# Reading mutations in an antibody against an acyl carrier protein

The target is the carrier domain of the mitochondrial acyl carrier protein from Neurospora crassa. The site spans its first helix, the loop and short helical turn that follow, and an acidic helix farther along the chain.

Target sequence: DEVFSRIAQVLSGFDKVNDPKNITETAHFANDLGLDSLDTVEVVMAIEEEFSIEIPDKDADQIHSVDKAVEYILSQP

Starting antibody Fv: VH: QVQLVQSGAEVKKPGASVKVSCKAFGYNFEIDDIHWVRQAPGQGLEWVGWIIIGIDDTRYAQKFQGRVTMTRDTSISTAYMELSRLRSDDTAVYYCARGLPTRRRIEVSWGQGTMVTVSS VL: DIQMTQSPSSVSASVGDRVTIACQASQYIANKLNWYQQRPGKAPQLLIYKASTLASGVPSRFSGSGSGTDFTLTINSLQPEDFATYYCQQDLSLPYTFGGGTKLEIK

All structures and binding effects described here are computed predictions, not laboratory measurements. Numbering is sequential along each chain. Antibody residues carry the label VH or VL, and unlabelled residues belong to the target. Each design is compared with the baseline, the best design so far.

## VH I31R and VL Y96T

What happens with arginine in CDR-H1 and threonine in CDR-L3? The pair is predicted to be helpful and becomes the baseline. VH Ile31 only grazes Ser12, whereas VH Arg31 hydrogen-bonds to the backbone of Gly13, Phe14, Val17 and Asn18 and rests on Pro20. VL Thr96 gives up a faint contact with Arg6. Elsewhere, VH Glu30 gains a salt bridge to Lys21, while VH Asp33 loses its hydrogen bond to Gln9. Arginine's reach and donor groups plausibly suit the loop's carbonyls, though this design cannot separate the two mutations.

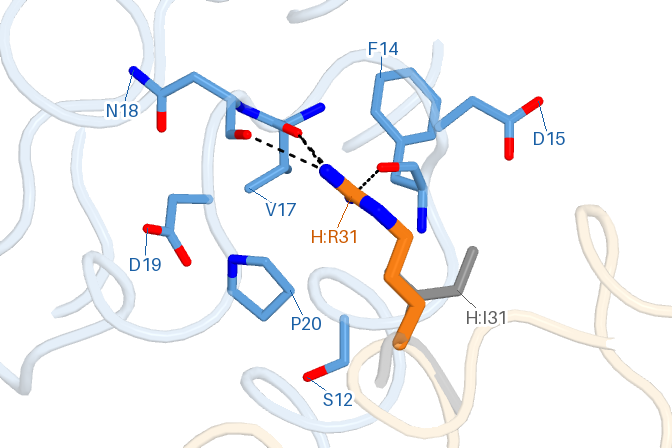
VH I31R beside Ser12 and the Phe14–Pro20 stretch, with the old side chain gray, the new one orange and target residues blue. In every panel, a dashed line is a polar contact in that particular model; some don't hold up in repeat predictions, and the text doesn't count them.

## VH R31Y and VH R59N

Can tyrosine and asparagine replace these CDR-H1 and CDR-H2 arginines? The exchange is predicted to be harmless but no improvement, so the baseline stays. VH Tyr31 lies along the loop and bonds to the backbone of Val17 and Asn18. VH Asn59 trades packing against Asp1 and Glu2 for a hydrogen bond to Ser5. The new contacts may roughly repay the old.

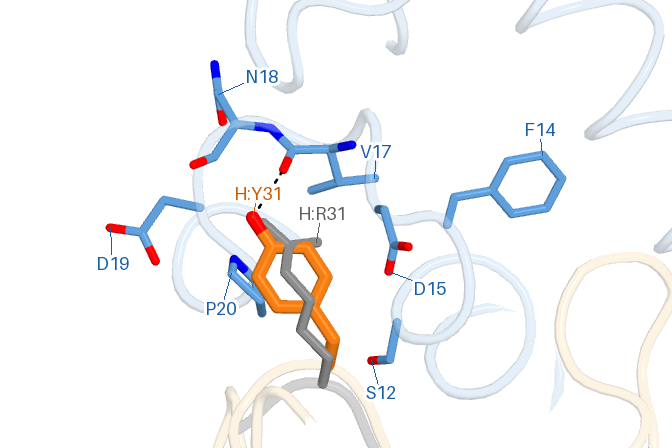
VH R31Y with Phe14, Asp15, Val17, Asn18 and Pro20.

## VH G99Y

How does tyrosine fare at the start of CDR-H3? It is predicted to be very harmful. VH Gly99 has no lasting target contact, and the mutant cannot be placed reliably, so contacts offer no explanation. The loop may need glycine's small size or flexibility.

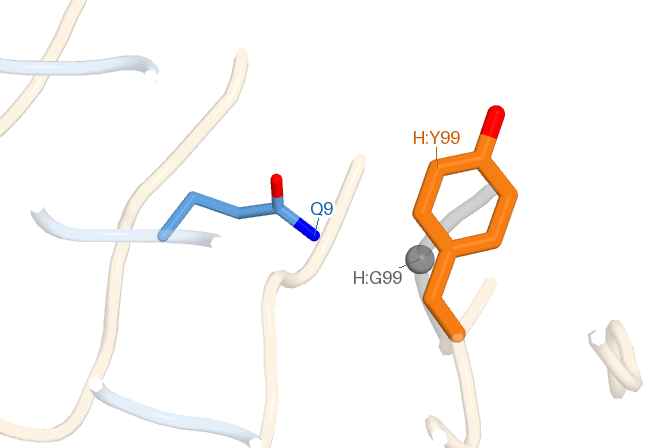
VH G99Y overlaid on the baseline pose, near Gln9.

## VH D32G

What if a CDR-H1 aspartate loses its side chain? This is predicted to be helpful and is carried forward. VH Asp32 makes no consistent contact, but VH Gly32 bonds backbone to backbone with Ser12. VH Arg103 also gains packing against Met45 and Ala46. Glycine probably lets the main chain approach the end of the helix.

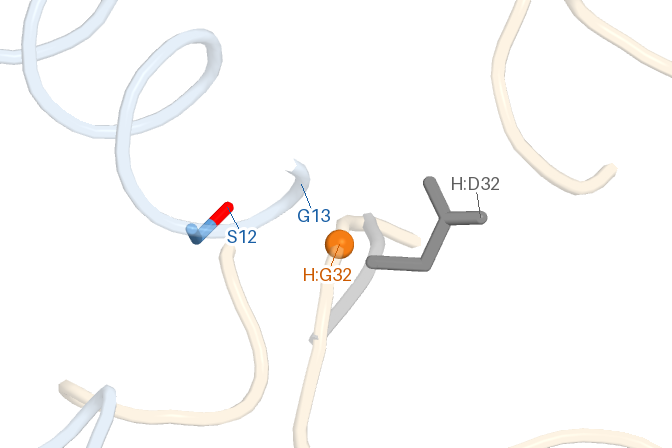
VH D32G with Ser12 and Gly13.

## VH I52W

Does tryptophan suit this CDR-H2 position? The prediction is that it is severely harmful. VH Ile52 sits against Ser5, Ala8 and Gln9, while the mutant has no dependable pose. The helix face probably leaves too little room for an indole ring.

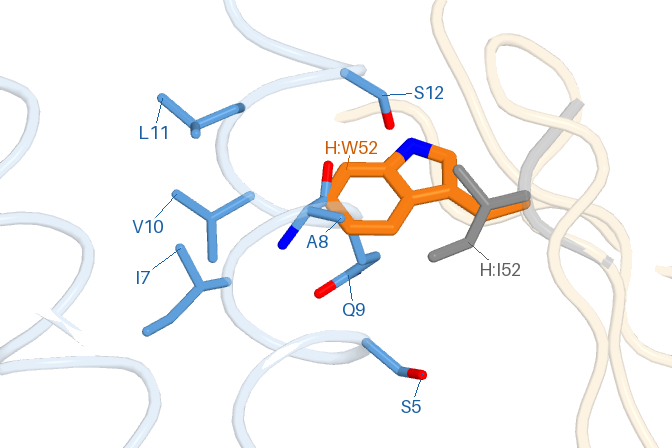
VH I52W overlaid on the baseline pose, with Ser5, Ala8, Gln9 and Ser12.

## VH R31D

What does reversing the charge at VH position 31 do? It is predicted to be very harmful. VH Arg31 bonds to the backbone of Phe14 and Val17 and lies against Asp15 and Pro20. With aspartate, no convincing complex emerges. A short carboxylate cannot donate those bonds and may be repelled by Asp15.

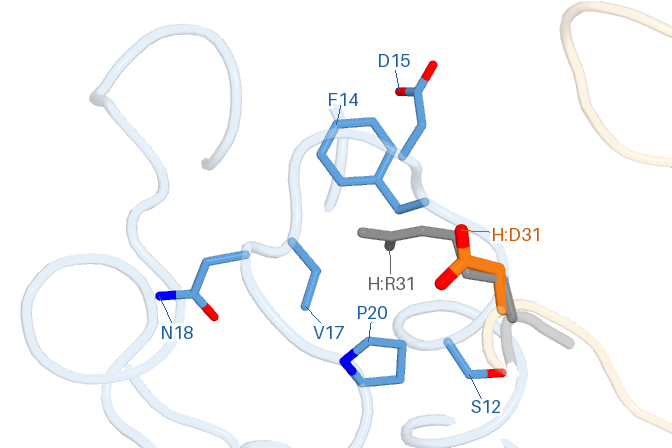
VH R31D overlaid on the baseline pose, with Phe14, Asp15, Val17 and Pro20.

## VL K32Y and VL L94R

How about tyrosine in CDR-L1 with arginine in CDR-L3? Together they are predicted to be strongly harmful. VL Tyr32 contacts Glu49 and Ser52 but forfeits lysine's salt bridge to Glu50. VL Arg94 loses leucine's packing and backbone bond with Glu2 and brings positive charge near Arg6. Either change could account for the damage.

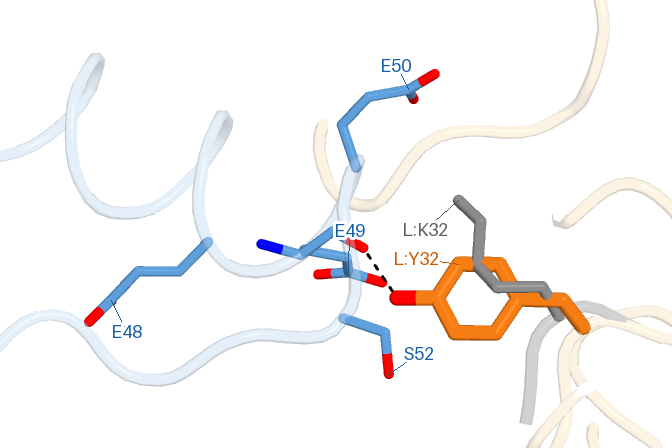
VL K32Y with Glu48, Glu49, Glu50 and Ser52.

## VH R31S

Will serine serve in place of arginine? This mutation is predicted to be harmful. VH Ser31 merely brushes Ser12 and Pro20, apparently too short to keep the bonds to Phe14 and Val17. VH Arg103 also comes away from Met45 and Ala46.

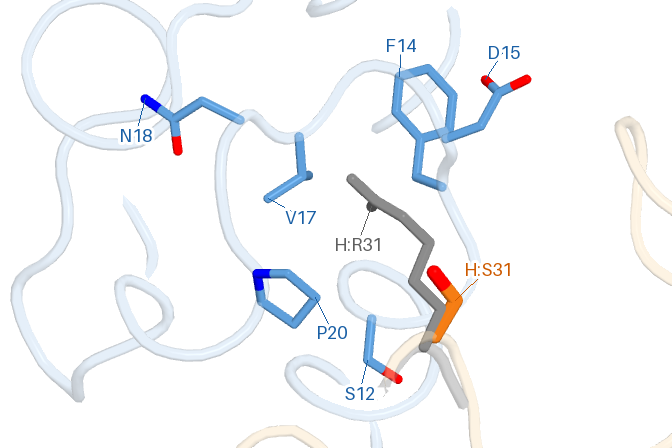
VH R31S with Ser12, Phe14, Val17 and Pro20.

## VH R31S and VL L94V

And if that serine comes with valine in CDR-L3? The combination is predicted to be very harmful. VH Ser31 bonds to the Ser12 backbone in place of arginine's loop contacts. VL Val94 still touches Glu2 but loses the backbone hydrogen bond. Since serine alone costs less, valine appears to add to the harm.

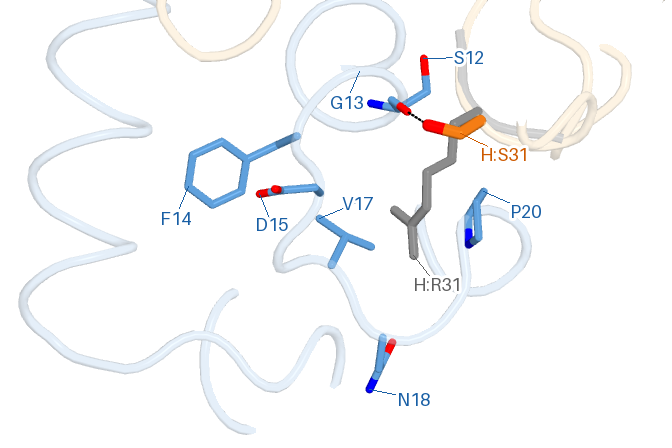
VH R31S with Ser12, Gly13, Phe14 and Val17.

## VH D57T

What follows when a CDR-H2 aspartate becomes threonine? The predicted effect is harmful. The hydrogen bond from VH Asp57 to Ser5 fades to a glancing contact, and VH Gly32 loses its backbone pairing with Ser12. Packing against Ala8 and Ile23 also goes, suggesting that aspartate helps seat the neighbouring residues.

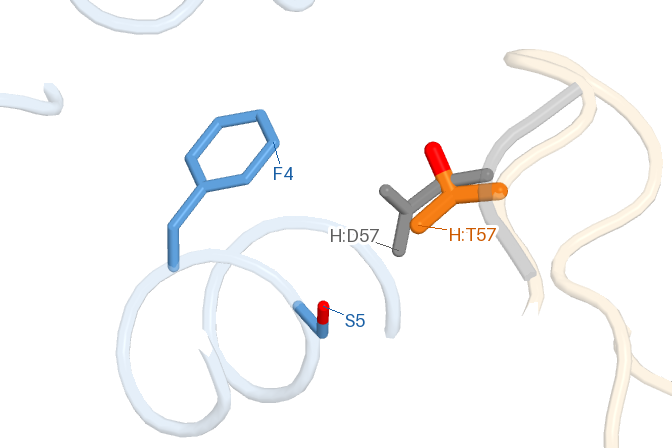
VH D57T with Phe4 and Ser5.

## VL T96Y

Does returning to the starting tyrosine matter? It is predicted to be helpful, and this design becomes the baseline. VL Thr96 has no stable contact and VL Tyr96 only skims Glu50, so direct contacts explain little. The benefit may be indirect, as VH Arg59 regains hydrogen bonds to Asp1 and Ser5 while leaving Glu2. The result also suggests that VH I31R drove the first design's gain.

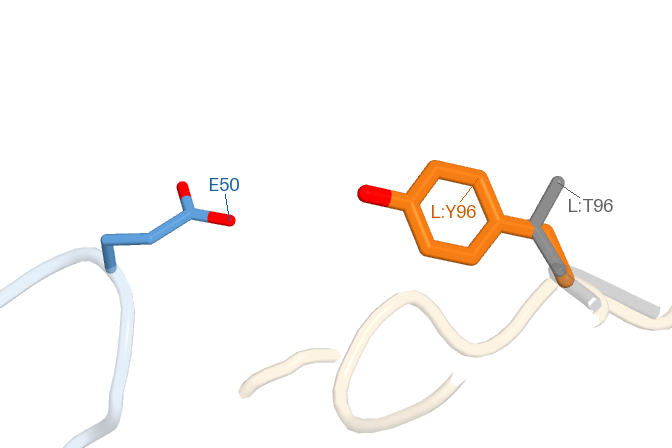
VL T96Y with Glu50.

## VH G32D and VH R105Y

What of restoring the CDR-H1 aspartate while putting tyrosine in CDR-H3? This design is predicted to be severely harmful, with no trustworthy pose. In the baseline, VH Gly32 bonds to Ser12 and VH Arg105 has no persistent contact. Losing glycine probably hurts, given its earlier benefit, but tyrosine's share is unknown.

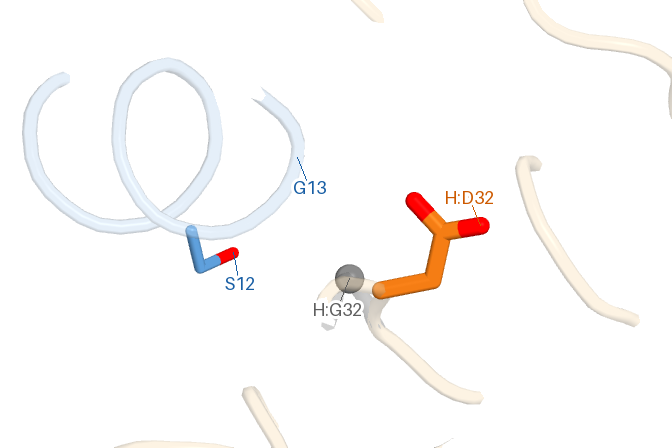
VH G32D overlaid on the baseline pose, with Ser12 and Gly13.

## VH W50P and VH I55M

How does CDR-H2 respond to proline and methionine? The pair is predicted to be very harmful, and its placement is uncertain. VH Trp50 covers Ser5, Arg6 and Gln9, while VH Ile55 meets Phe4, Lys21 and Ile23. Proline removes a broad surface and may distort the strand, but neither mutation is tested alone.

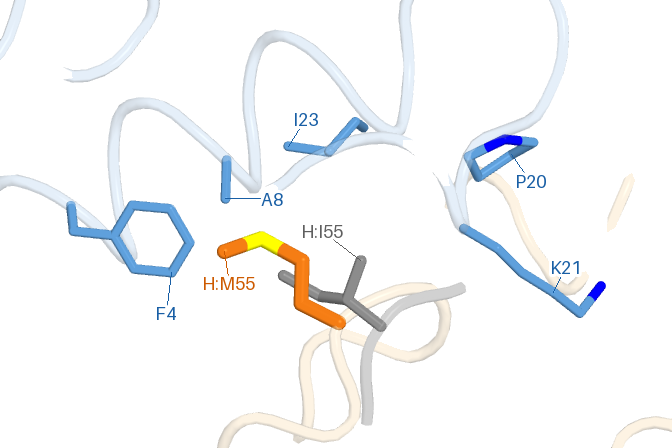
VH I55M overlaid on the baseline pose, with Phe4, Lys21 and Ile23.

## VH I55Q

Is glutamine a match for VH position 55? It is predicted to be strongly harmful, leaving no reliable pose. Isoleucine's contacts with Phe4, Lys21 and Ile23 suggest a largely nonpolar patch, where an amide would shed water for little return.

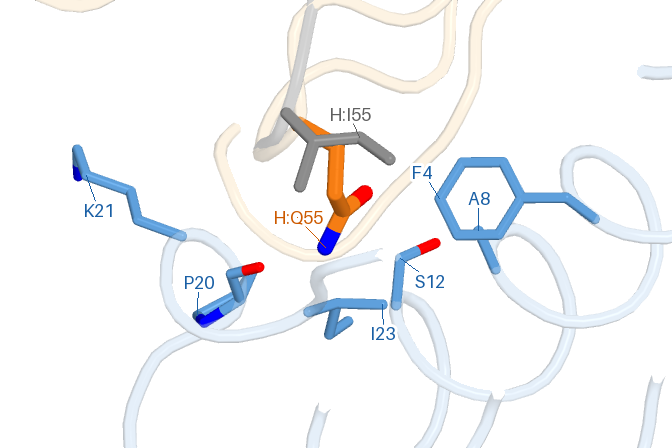
VH I55Q overlaid on the baseline pose, with Phe4, Ala8, Lys21 and Ile23.

## VL K32N

What if the CDR-L1 lysine becomes asparagine? A harmful effect is predicted. VL Lys32 forms a salt bridge with Glu50 and bonds to its backbone, whereas VL Asn32 bonds to Ser52. Losing Glu50 seems to outweigh removing a positive charge near Arg6.

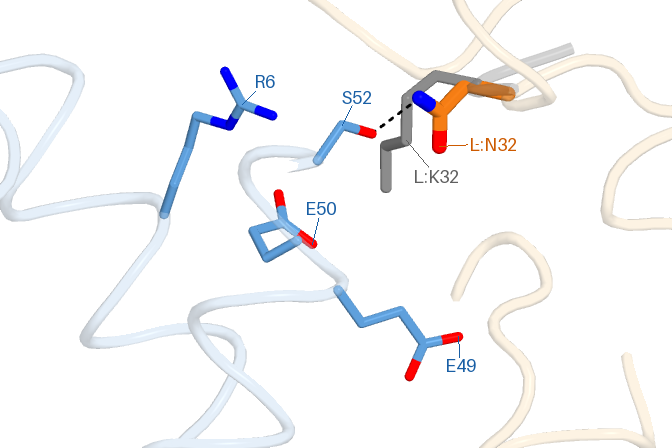
VL K32N with Arg6, Glu49, Glu50 and Ser52.

## VH R104G and VL L92Y

What comes of glycine in CDR-H3 and tyrosine in CDR-L3? They are predicted to be harmless, with no gain, and the baseline stands. VH Gly104 gives up arginine's packing and its salt bridges to Asp15 and Glu42, but also a like-charge encounter with Lys16. VL Tyr92 keeps the backbone bond to Arg6. Those salt bridges may be worth little, or the changes may offset each other.

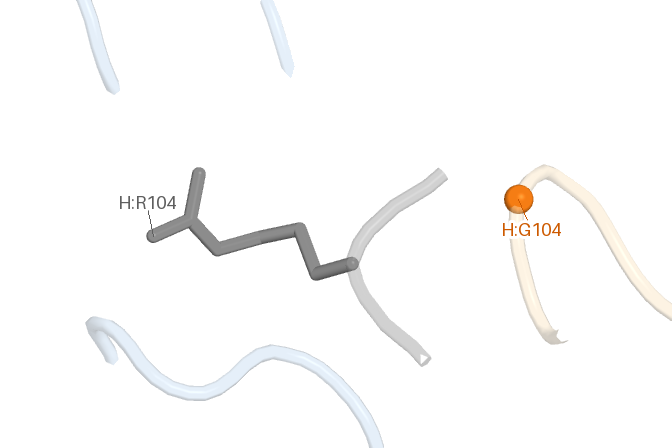
VH R104G with the baseline laid onto the new pose and no target residue near enough to draw.

## VL K32R

Can arginine stand in for the CDR-L1 lysine? It is predicted to be harmful. VL Arg32 keeps the Glu50 salt bridge, adds a bond to the Glu49 backbone and loses packing against Ser52. These contacts do not clearly explain the decline, though a bulkier cation may fit less well beside Arg6.

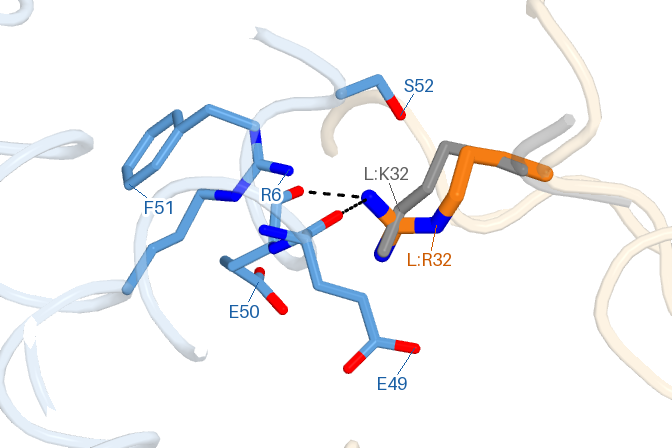
VL K32R with Arg6, Glu49, Glu50, Phe51 and Ser52.

## What this target wants

The best design is the baseline reached with VL T96Y. It differs from the start only by VH I31R and VH D32G, and is predicted to be far better, with a confidently modelled interface.

Final sequence: VH: QVQLVQSGAEVKKPGASVKVSCKAFGYNFERGDIHWVRQAPGQGLEWVGWIIIGIDDTRYAQKFQGRVTMTRDTSISTAYMELSRLRSDDTAVYYCARGLPTRRRIEVSWGQGTMVTVSS VL: DIQMTQSPSSVSASVGDRVTIACQASQYIANKLNWYQQRPGKAPQLLIYKASTLASGVPSRFSGSGSGTDFTLTINSLQPEDFATYYCQQDLSLPYTFGGGTKLEIK

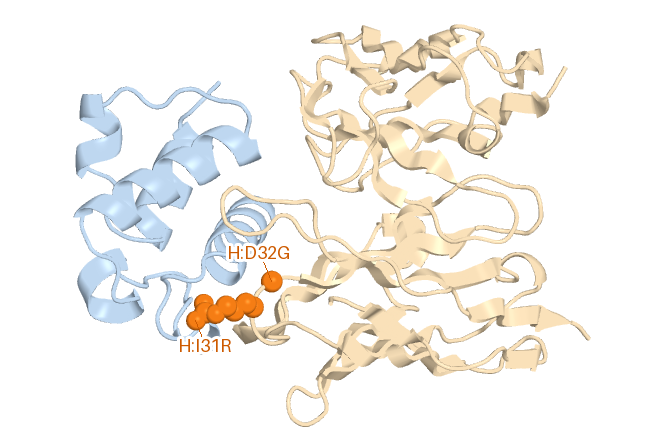
The final complex, with the target pale blue, the antibody pale orange and the changes VH I31R and VH D32G as orange spheres.

At the target's loop, the predictions favor a long hydrogen-bond donor at VH position 31, followed by VH Gly32. Arginine fills that role, and tyrosine is tolerated alongside VH R59N. Along the first helix, they favor keeping aromatic VH Trp50, compact nonpolar VH Ile52 and VH Ile55, and VH Asp57 as an acceptor for Ser5. They also prefer VL Lys32 facing Glu50 and VL Leu94 against Glu2, along with VH Gly99 and VL Tyr96, although these two make little or no contact.

The predictions argue against short or acidic side chains at VH position 31, bulky rings at VH positions 52 and 99, a polar amide at VH position 55, and even a conservative replacement for VL Lys32.